The target is a YciI family protein from Luteolibacter.

Target sequence: MQFVLLIIHADPARWNSLTTDQRNEVHEACGVWHQELVDKGVAVHAVGLQAPDTTTVVRQKSGSVIVTDGPFSESKEVIGGFEIIDCASKEEAIAIAGRFPALDAGAVIEVRPTVTGPCKD

Starting minibinder sequence: MTEEEKALEREYLELAEKLAKKFVKEMLERGDYDPRKILSVVQFIFMPAMNGFYAQLEEIRRQRRERRRRQ

Predicted structure:
Amino acid sequence: MQFVLLIIHADPARWNSLTTDQRNEVHEACGVWHQELVDKGVAVHAVGLQAPDTTTVVRQKSGSVIVTDGPFSESKEVIGGFEIIDCASKEEAIAIAGRFPALDAGAVIEVRPTVTGPCKD
Amino acid sequence: MTEEEKALEREYLELAEKLAKKFVKEMLERGDYDPRKILSVVQFIFMPAMNGFYAQLEEIRRQRRERRRRQ
């Protein structure tokens, strides 16, 4: 089963309160976490995203394409990236997400199952 | 970016490079030569480096604005 883990910077002030050594430890621990997923064949794909101020929104209004700067959502929480994992169950996906070291440093993970199968009659 | 901001970016990227080399070396020592797995590890390590740099950059710029208001 495939799940998206949306990695969300929910508390940037918490991240910024850490020392340089603490940030480096979190960064290395996240690498260990990801390496374990790779070694188990669970990691499918991971993408990091730049900050929301780099966002361009494209929409259609009255038959015209409208392009604006800034995020579509006015949410205070920032999506920092995502990972797609392939594991046996949602319970396993939650356990994997729960071990993400940056949860202690202001991150949150949203676990969402994908629409992954062929069309089922 | 200022010279201070560029130096901060270099710190994040240098750590990411060091960690990427460490993880890749460990993979090769275990006999794992799969280039897709190696690329995944490298790409993942650089992902949080840039996010971390941006979070700190915003704080540096916020502090500069606060100092100007107090003067």

Every structure and binding effect described here is inferred by computation, and none has been observed in an experiment.

## Round 1: Y54K

Does Y54K reduce the binder's affinity for the target? Yes, predicted affinity falls sharply. Tyr54, on the binder's second helix, rests against target Ala51, and with lysine there the complex cannot be modelled reliably. A broad ring can cover a small nonpolar side chain, whereas a slender, charged lysine probably covers it poorly. The starting sequence remains the working design.

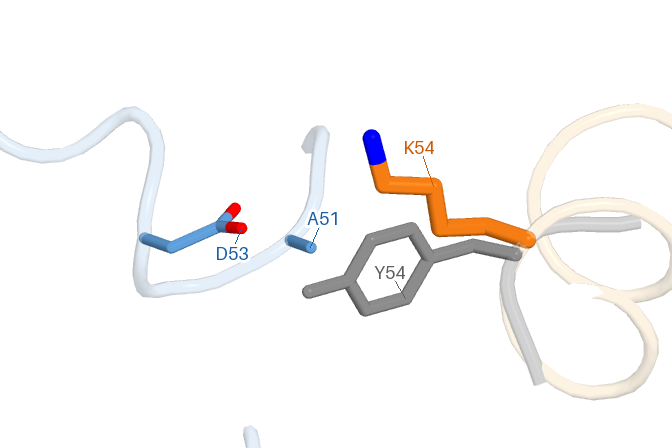
Y54K laid onto the earlier pose near target Ala51 and Asp53, with the old side chain gray, the new one orange and target residues blue. Here and below, any dashes link polar atoms that lie close in one sampled model; the discussion ignores those that don't recur across predictions.

## Round 2: E59D

Would E59D hurt the binder's grip on the target? Yes, it is predicted to weaken binding. Glu59, farther along the second helix, lies against target Asn16, while the variant has no dependable pose. Aspartate keeps the charge but is a carbon shorter and less suited to a helix, so reach or helix stability may matter here.

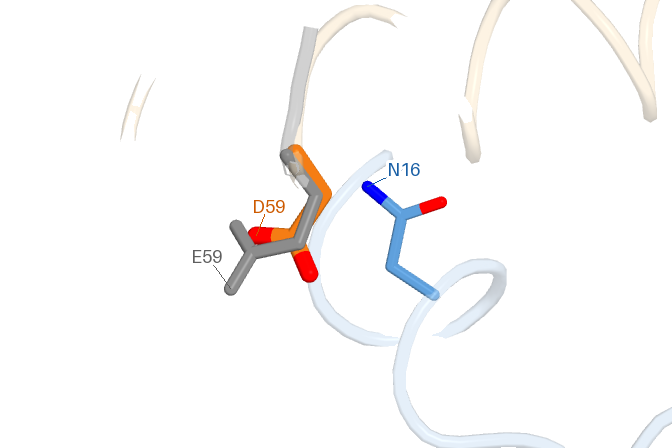
E59D superimposed on the earlier pose, beside target Asn16.

## Round 3: E59K

Suppose E59K were introduced into the binder. What would happen to its binding? It would probably weaken a great deal. Lysine is long enough to reach target Asn16 but reverses the charge, and no convincing complex emerges. Together with the aspartate result, this suggests that both the length and the charge of glutamate are useful, so Glu59 stays.

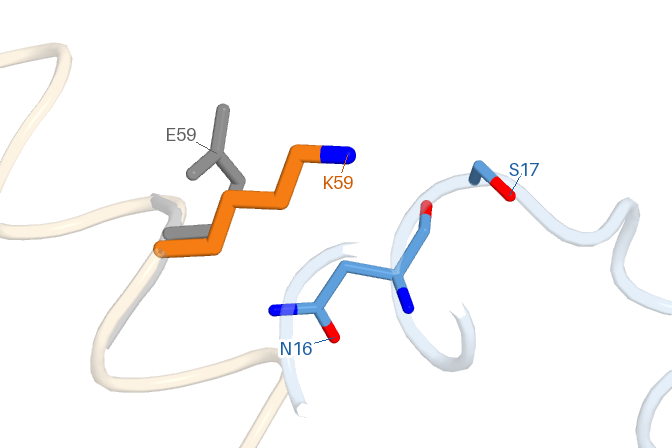
E59K laid onto the earlier pose, with target Asn16 and Ser17.

## Round 4: F23E

Consider F23E. Does it raise, lower, or preserve binding to the target? It lowers predicted binding severely. Phe23, on the binder's first helix, lies across Gly31, Val32 and Gln35 of a target helix. Glycine has no side chain, which leaves room for a ring to settle close to the backbone. Glutamate would put a charge on this largely nonpolar patch, a plausible reason why its placement is uncertain.

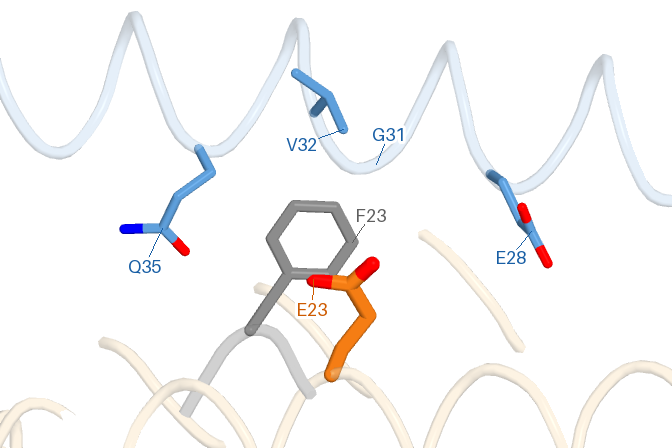
F23E with target Glu28, Gly31, Val32 and Gln35.

## Round 5: F23D and Y54W

If F23D and Y54W were made together, would binding to the target suffer? Yes, it is expected to suffer badly. The binder gives up the phenyl ring over target Gly31, Val32 and Gln35 and enlarges the ring beside target Ala51, and the pair yields no trustworthy pose. Aspartate plausibly shares glutamate's problem at position 23, but this round cannot separate the two mutations.

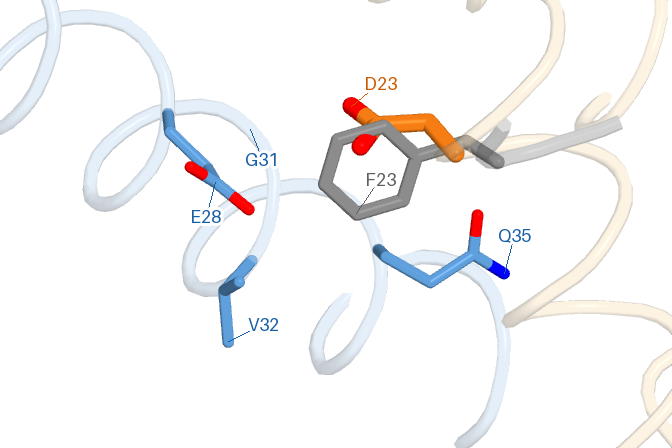
F23D placed on the earlier pose, near target Glu28, Gly31, Val32 and Gln35.

## Round 6: Y54H

Does Y54H reduce the binder's affinity for the target? Yes, computed affinity drops steeply. Histidine keeps a ring at the position facing target Ala51, but a smaller and more polar one, and the binder no longer docks convincingly. Aromatic character alone is apparently insufficient, and the position may need a large nonpolar face.

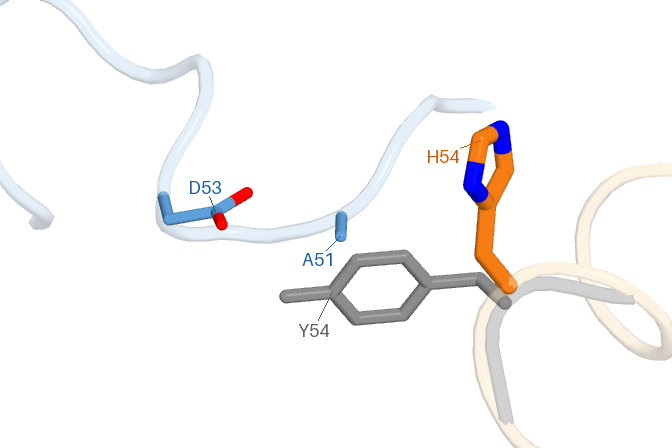
Y54H overlaid on the earlier pose, with target Ala51 and Asp53.

## Round 7: K37E

Would K37E hurt the binder's grip on the target? Yes, the predicted grip is much weaker. Lys37, early in the second helix, leans on target Val38, and the variant cannot be placed with confidence. Glutamate offers less hydrocarbon to the valine and may be repelled by neighboring target Asp39, although the lysine itself shows no salt bridge there.

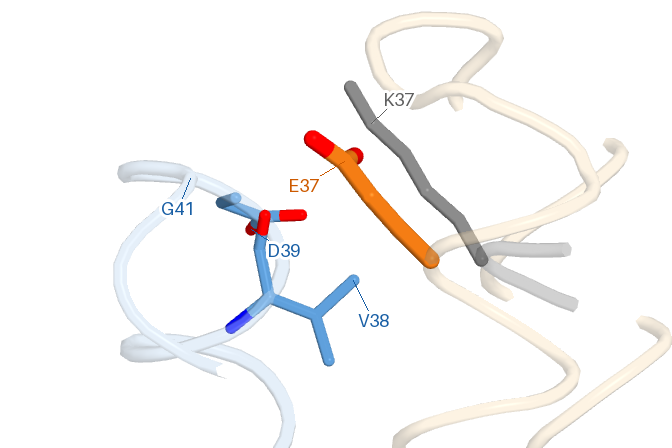
K37E laid onto the earlier pose, beside target Val38, Asp39 and Gly41.

## Round 8: A55L

Suppose A55L were introduced into the binder. What would happen to its binding? It would likely improve greatly. Ala55, on the second helix, offers only a backbone hydrogen bond to target Asn16. Leucine keeps that bond and also nestles against target His9, Pro12 and Trp15, apparently filling a ring-lined hollow that a methyl group cannot. Binder Phe23 loses contact with target Gln35, but the gain seems to outweigh that. A55L joins the working design.

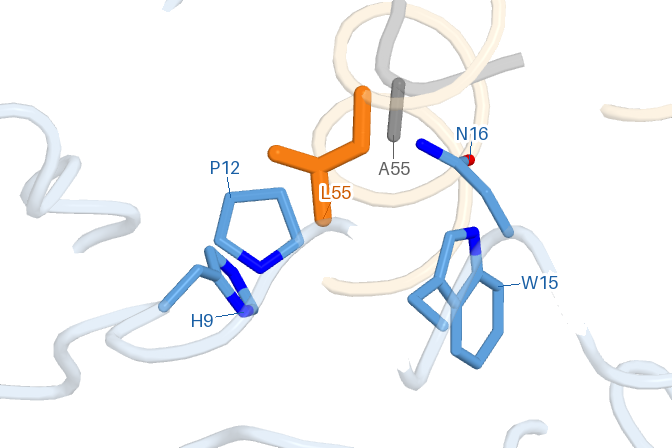
A55L among target His9, Pro12, Trp15 and Asn16.

## Round 9: M27S

Consider M27S. Does it raise, lower, or preserve binding to the target? It lowers it markedly in the prediction. Met27, late in the first helix, reaches across to target Gln35, and the serine variant has no reliable binding pose. Serine is probably too short to cover the glutamine, and it also supports a helix less well.

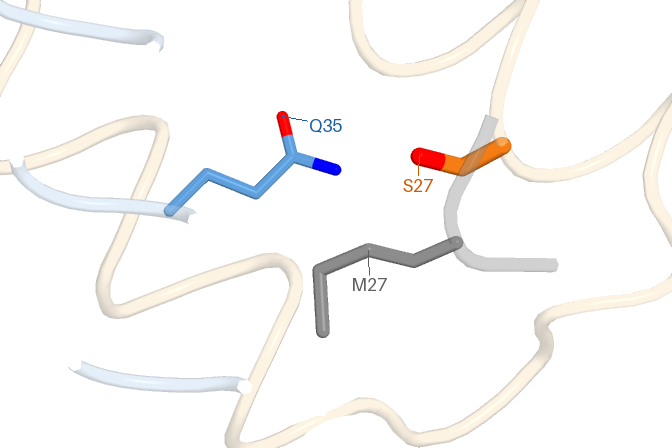
M27S next to target Gln35.

## Round 10: Y12Q

If Y12Q were made, would binding to the target suffer? Yes, modelled binding suffers heavily. In the working design, Tyr12 on the first helix both presses against target Trp15 and forms a hydrogen bond with it. Glutamine can make hydrogen bonds but lacks the broad aromatic face, which may explain why the complex becomes uncertain.

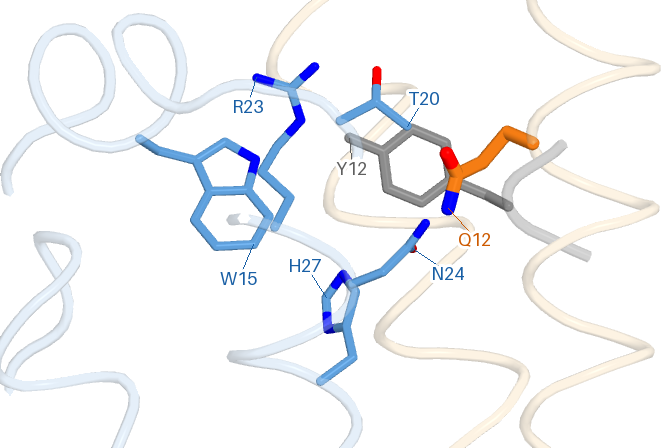
Y12Q with target Trp15, Thr20, Arg23, Asn24 and His27.

## Round 11: V41L

Does V41L reduce the binder's affinity for the target? Yes, affinity is predicted to decrease substantially. Val41, on the second helix, sits against target Val38, whereas leucine meets target His34 and Gln35 instead. Farther along, binder Gln56 loses contact with target Arg23. The longer side chain may nudge the helix out of position, so added hydrophobic bulk seems useful only where there is room.

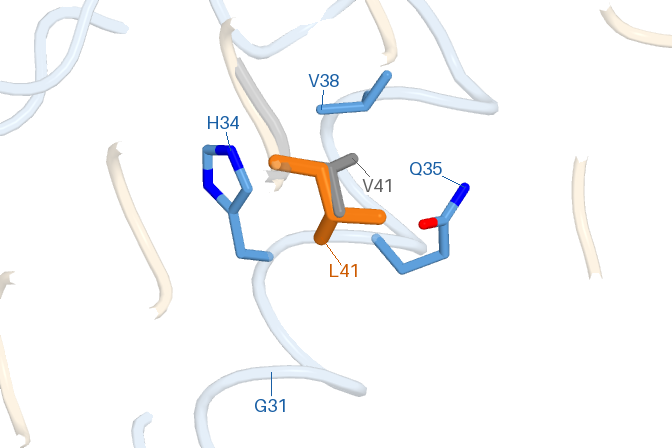
V41L near target Gly31, His34, Gln35 and Val38.

## Round 12: K22H and Q56M

Would K22H with Q56M hurt the binder's grip on the target? Yes, the pair is expected to weaken it considerably. Lys22 on the first helix forms a salt bridge with target Glu28, and Gln56 on the second lies along target Arg23. Histidine is shorter than lysine and mostly neutral, while methionine lacks glutamine's polar amide. No credible pose results, and either mutation or both could be responsible.

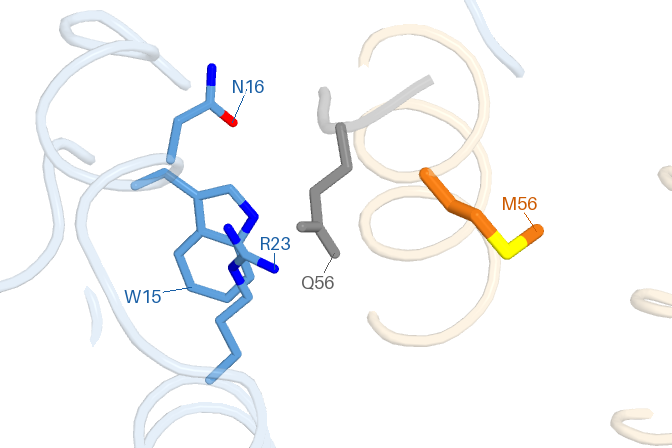
Q56M with target Trp15, Asn16 and Arg23.

## Round 13: Y12F and S40G

Suppose Y12F and S40G were introduced together. What would happen to binding? It would probably be far weaker. Binder Tyr12 hydrogen-bonds to target Trp15, and Ser40, on the second helix, to target His34. Both mutations remove a hydroxyl, and glycine also tends to loosen a helix. The variant's placement is doubtful, and the loss cannot be assigned to either position alone.

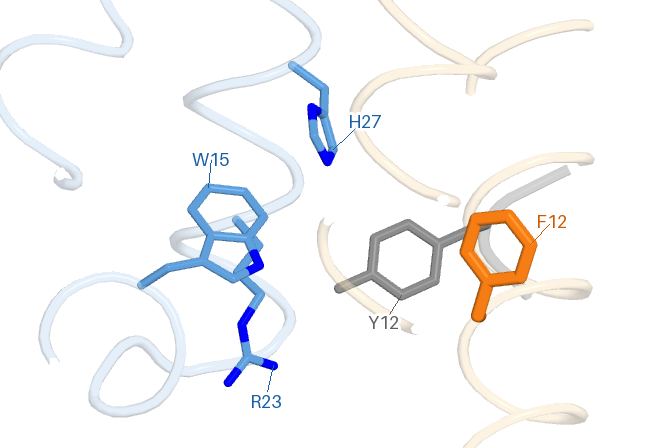
Y12F beside target Trp15, Arg23 and His27.

## Round 14: M47F and P48M

Consider M47F with P48M. Does the pair raise, lower, or preserve binding to the target? It raises predicted binding. In the middle of the second helix, Met47 touches Ile7, Val47, Gly48 and Gly81 on the target's strands. Phenylalanine keeps these and adds target Ala46 and Gly80, as might be expected of a flat ring on a floor of small residues.

Binder Pro48 meets target His27, while methionine reaches the nonpolar Cys30 and Phe100 instead, and removing proline may also relax the helix. Binder Phe23 regains target Gln35. The credit belongs to the pair, and both mutations enter the working design.

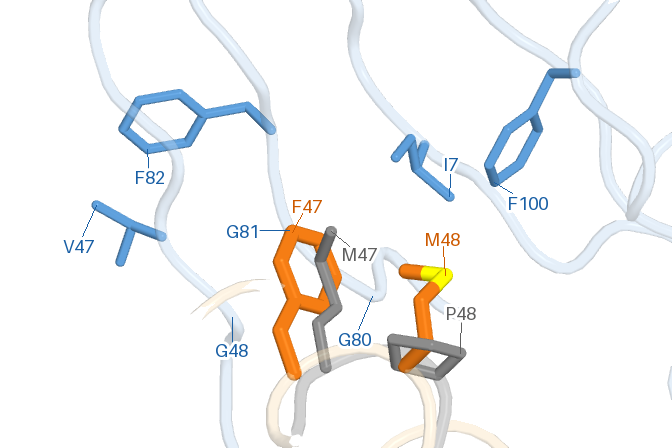
M47F and P48M with target Ile7, Val47, Gly48, Gly80, Gly81, Phe82 and Phe100.

## Round 15: A49P and L55M

If A49P and L55M were made, would binding to the target suffer? Yes, computed binding declines. Binder Ala49 only grazes target His27, and proline sits more firmly against it, though at the risk of straining the second helix. Methionine retains Leu55's contacts with target His9, Pro12, Trp15 and Asn16 but misses Val78, which leucine now reaches. Binder Tyr12 also stops packing against target Trp15, and binder Glu59 against Asn16. Either mutation could cause this looser fit.

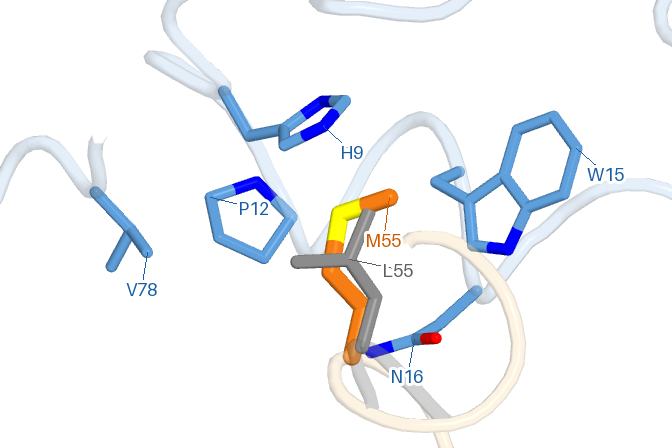
L55M among target His9, Pro12, Trp15, Asn16 and Val78.

## Round 16: F44I

Does F44I reduce the binder's affinity for the target? Yes, predicted affinity decreases. Phe44, on the second helix, spans target Cys30, Trp33 and His34, while isoleucine touches only His34. Both are hydrophobic, so the difference likely lies in shape, with the ring reaching surfaces that a shorter, branched side chain leaves uncovered.

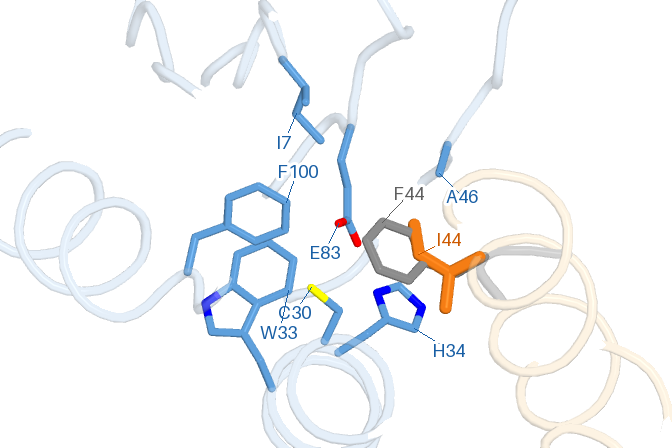
F44I with target Ile7, Cys30, Trp33, His34, Ala46, Glu83 and Phe100.

## Round 17: Y54W

Would Y54W alone hurt the binder's grip on the target? No, binding should hold about steady. Binder Tyr54 now rests on target Gln50 and Ala51. Tryptophan adds His9, Pro52, Val78 and Gly80, plus a hydrogen bond to the backbone of target Leu49, while binder Leu55 loses Val78. The wider contact brings no clear gain, which that loss may only partly explain, and Tyr54 stays. This tolerance points toward F23D as the trouble in round 5, although the working design has since changed.

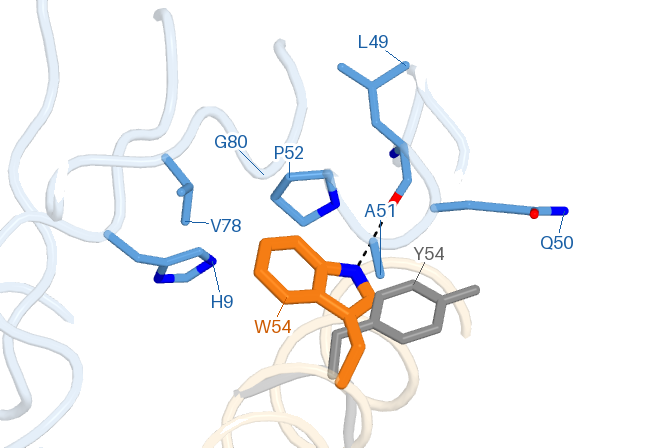
Y54W with target His9, Leu49, Gln50, Ala51, Pro52, Val78 and Gly80.

## Round 18: L19E and L55K

Suppose L19E and L55K were introduced together. What would happen to binding? It would probably weaken drastically. Leu19, on the first helix, lies against target His27 and Glu28, and Leu55 occupies the hollow by target Trp15. Neither replacement keeps a stable contact, and binder Tyr12 loses target His27. Glutamate may be repelled by Glu28, and lysine would be costly to bury, but their separate effects are unknown.

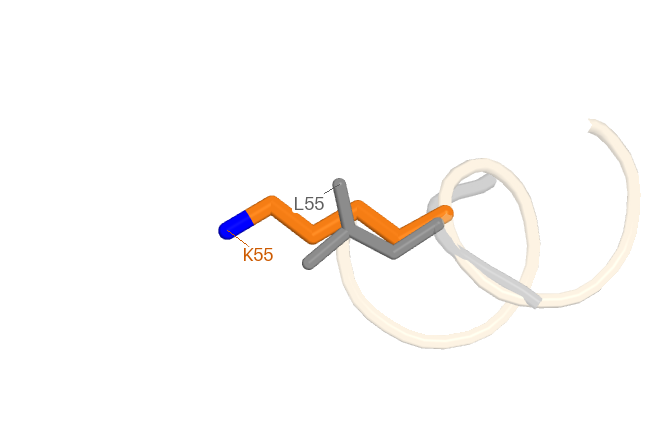
L55K with the old binder laid onto the new pose, where no target residue is close enough to be drawn.

## Round 19: K22R

Consider K22R. Does it raise, lower, or preserve binding to the target? It roughly preserves predicted binding. Arginine forms the same salt bridge with target Glu28 that binder Lys22 does, suggesting that either long, positive side chain serves. With no clear advantage to the mutation, the working design keeps lysine.

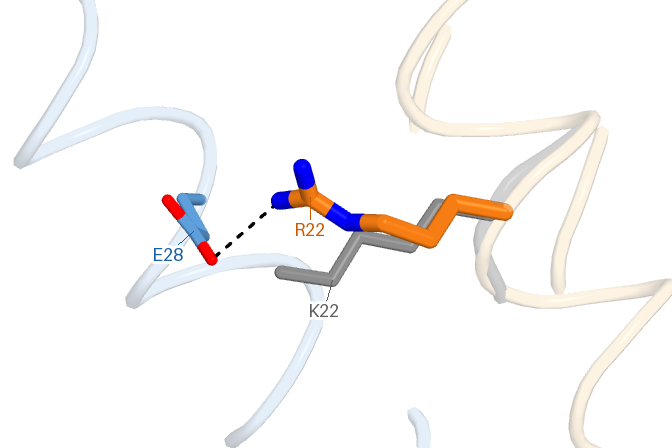
K22R beside target Glu28.

## What the target asks of a binder

The best design carries A55L, M47F and P48M. It is predicted to bind far better than the starting design, and its interface is modelled with confidence.

Final sequence: MTEEEKALEREYLELAEKLAKKFVKEMLERGDYDPRKILSVVQFIFFMAMNGFYLQLEEIRRQRRERRRRQ

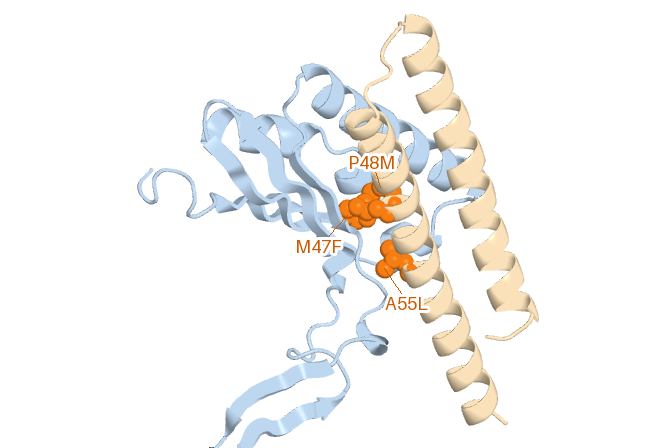
The whole final complex, with the target pale blue, the binder pale orange and the side chains that differ from the start as orange spheres.

The predictions favor a second helix with closely fitted nonpolar side chains. Leucine at binder position 55 suits the hollow formed by target His9, Pro12, Trp15 and Val78. Phe47 and Met48, favored as a pair, cover the target's glycine-rich strands and its Cys30 and Phe100. Position 44 prefers phenylalanine to isoleucine against target Trp33 and His34, position 54 takes a large aromatic by target Ala51, and position 41 prefers compact valine to leucine.

On the first helix, they favor Tyr12 against target Trp15, Phe23 over target Gly31 and Val32, and Met27 reaching target Gln35. Among charged residues, they support lysine or arginine at binder position 22 opposite target Glu28, along with Lys37 and Glu59. Binder Leu19, Ser40 and Gln56 also touch the target and seem worth keeping, though each was changed only alongside another mutation.

The predictions argue against placing charges on nonpolar patches, reversing the charge at position 37 or 59, and shrinking side chains that span the gap to the target. Extra bulk is favored where it appears to fill empty space without displacing neighboring contacts.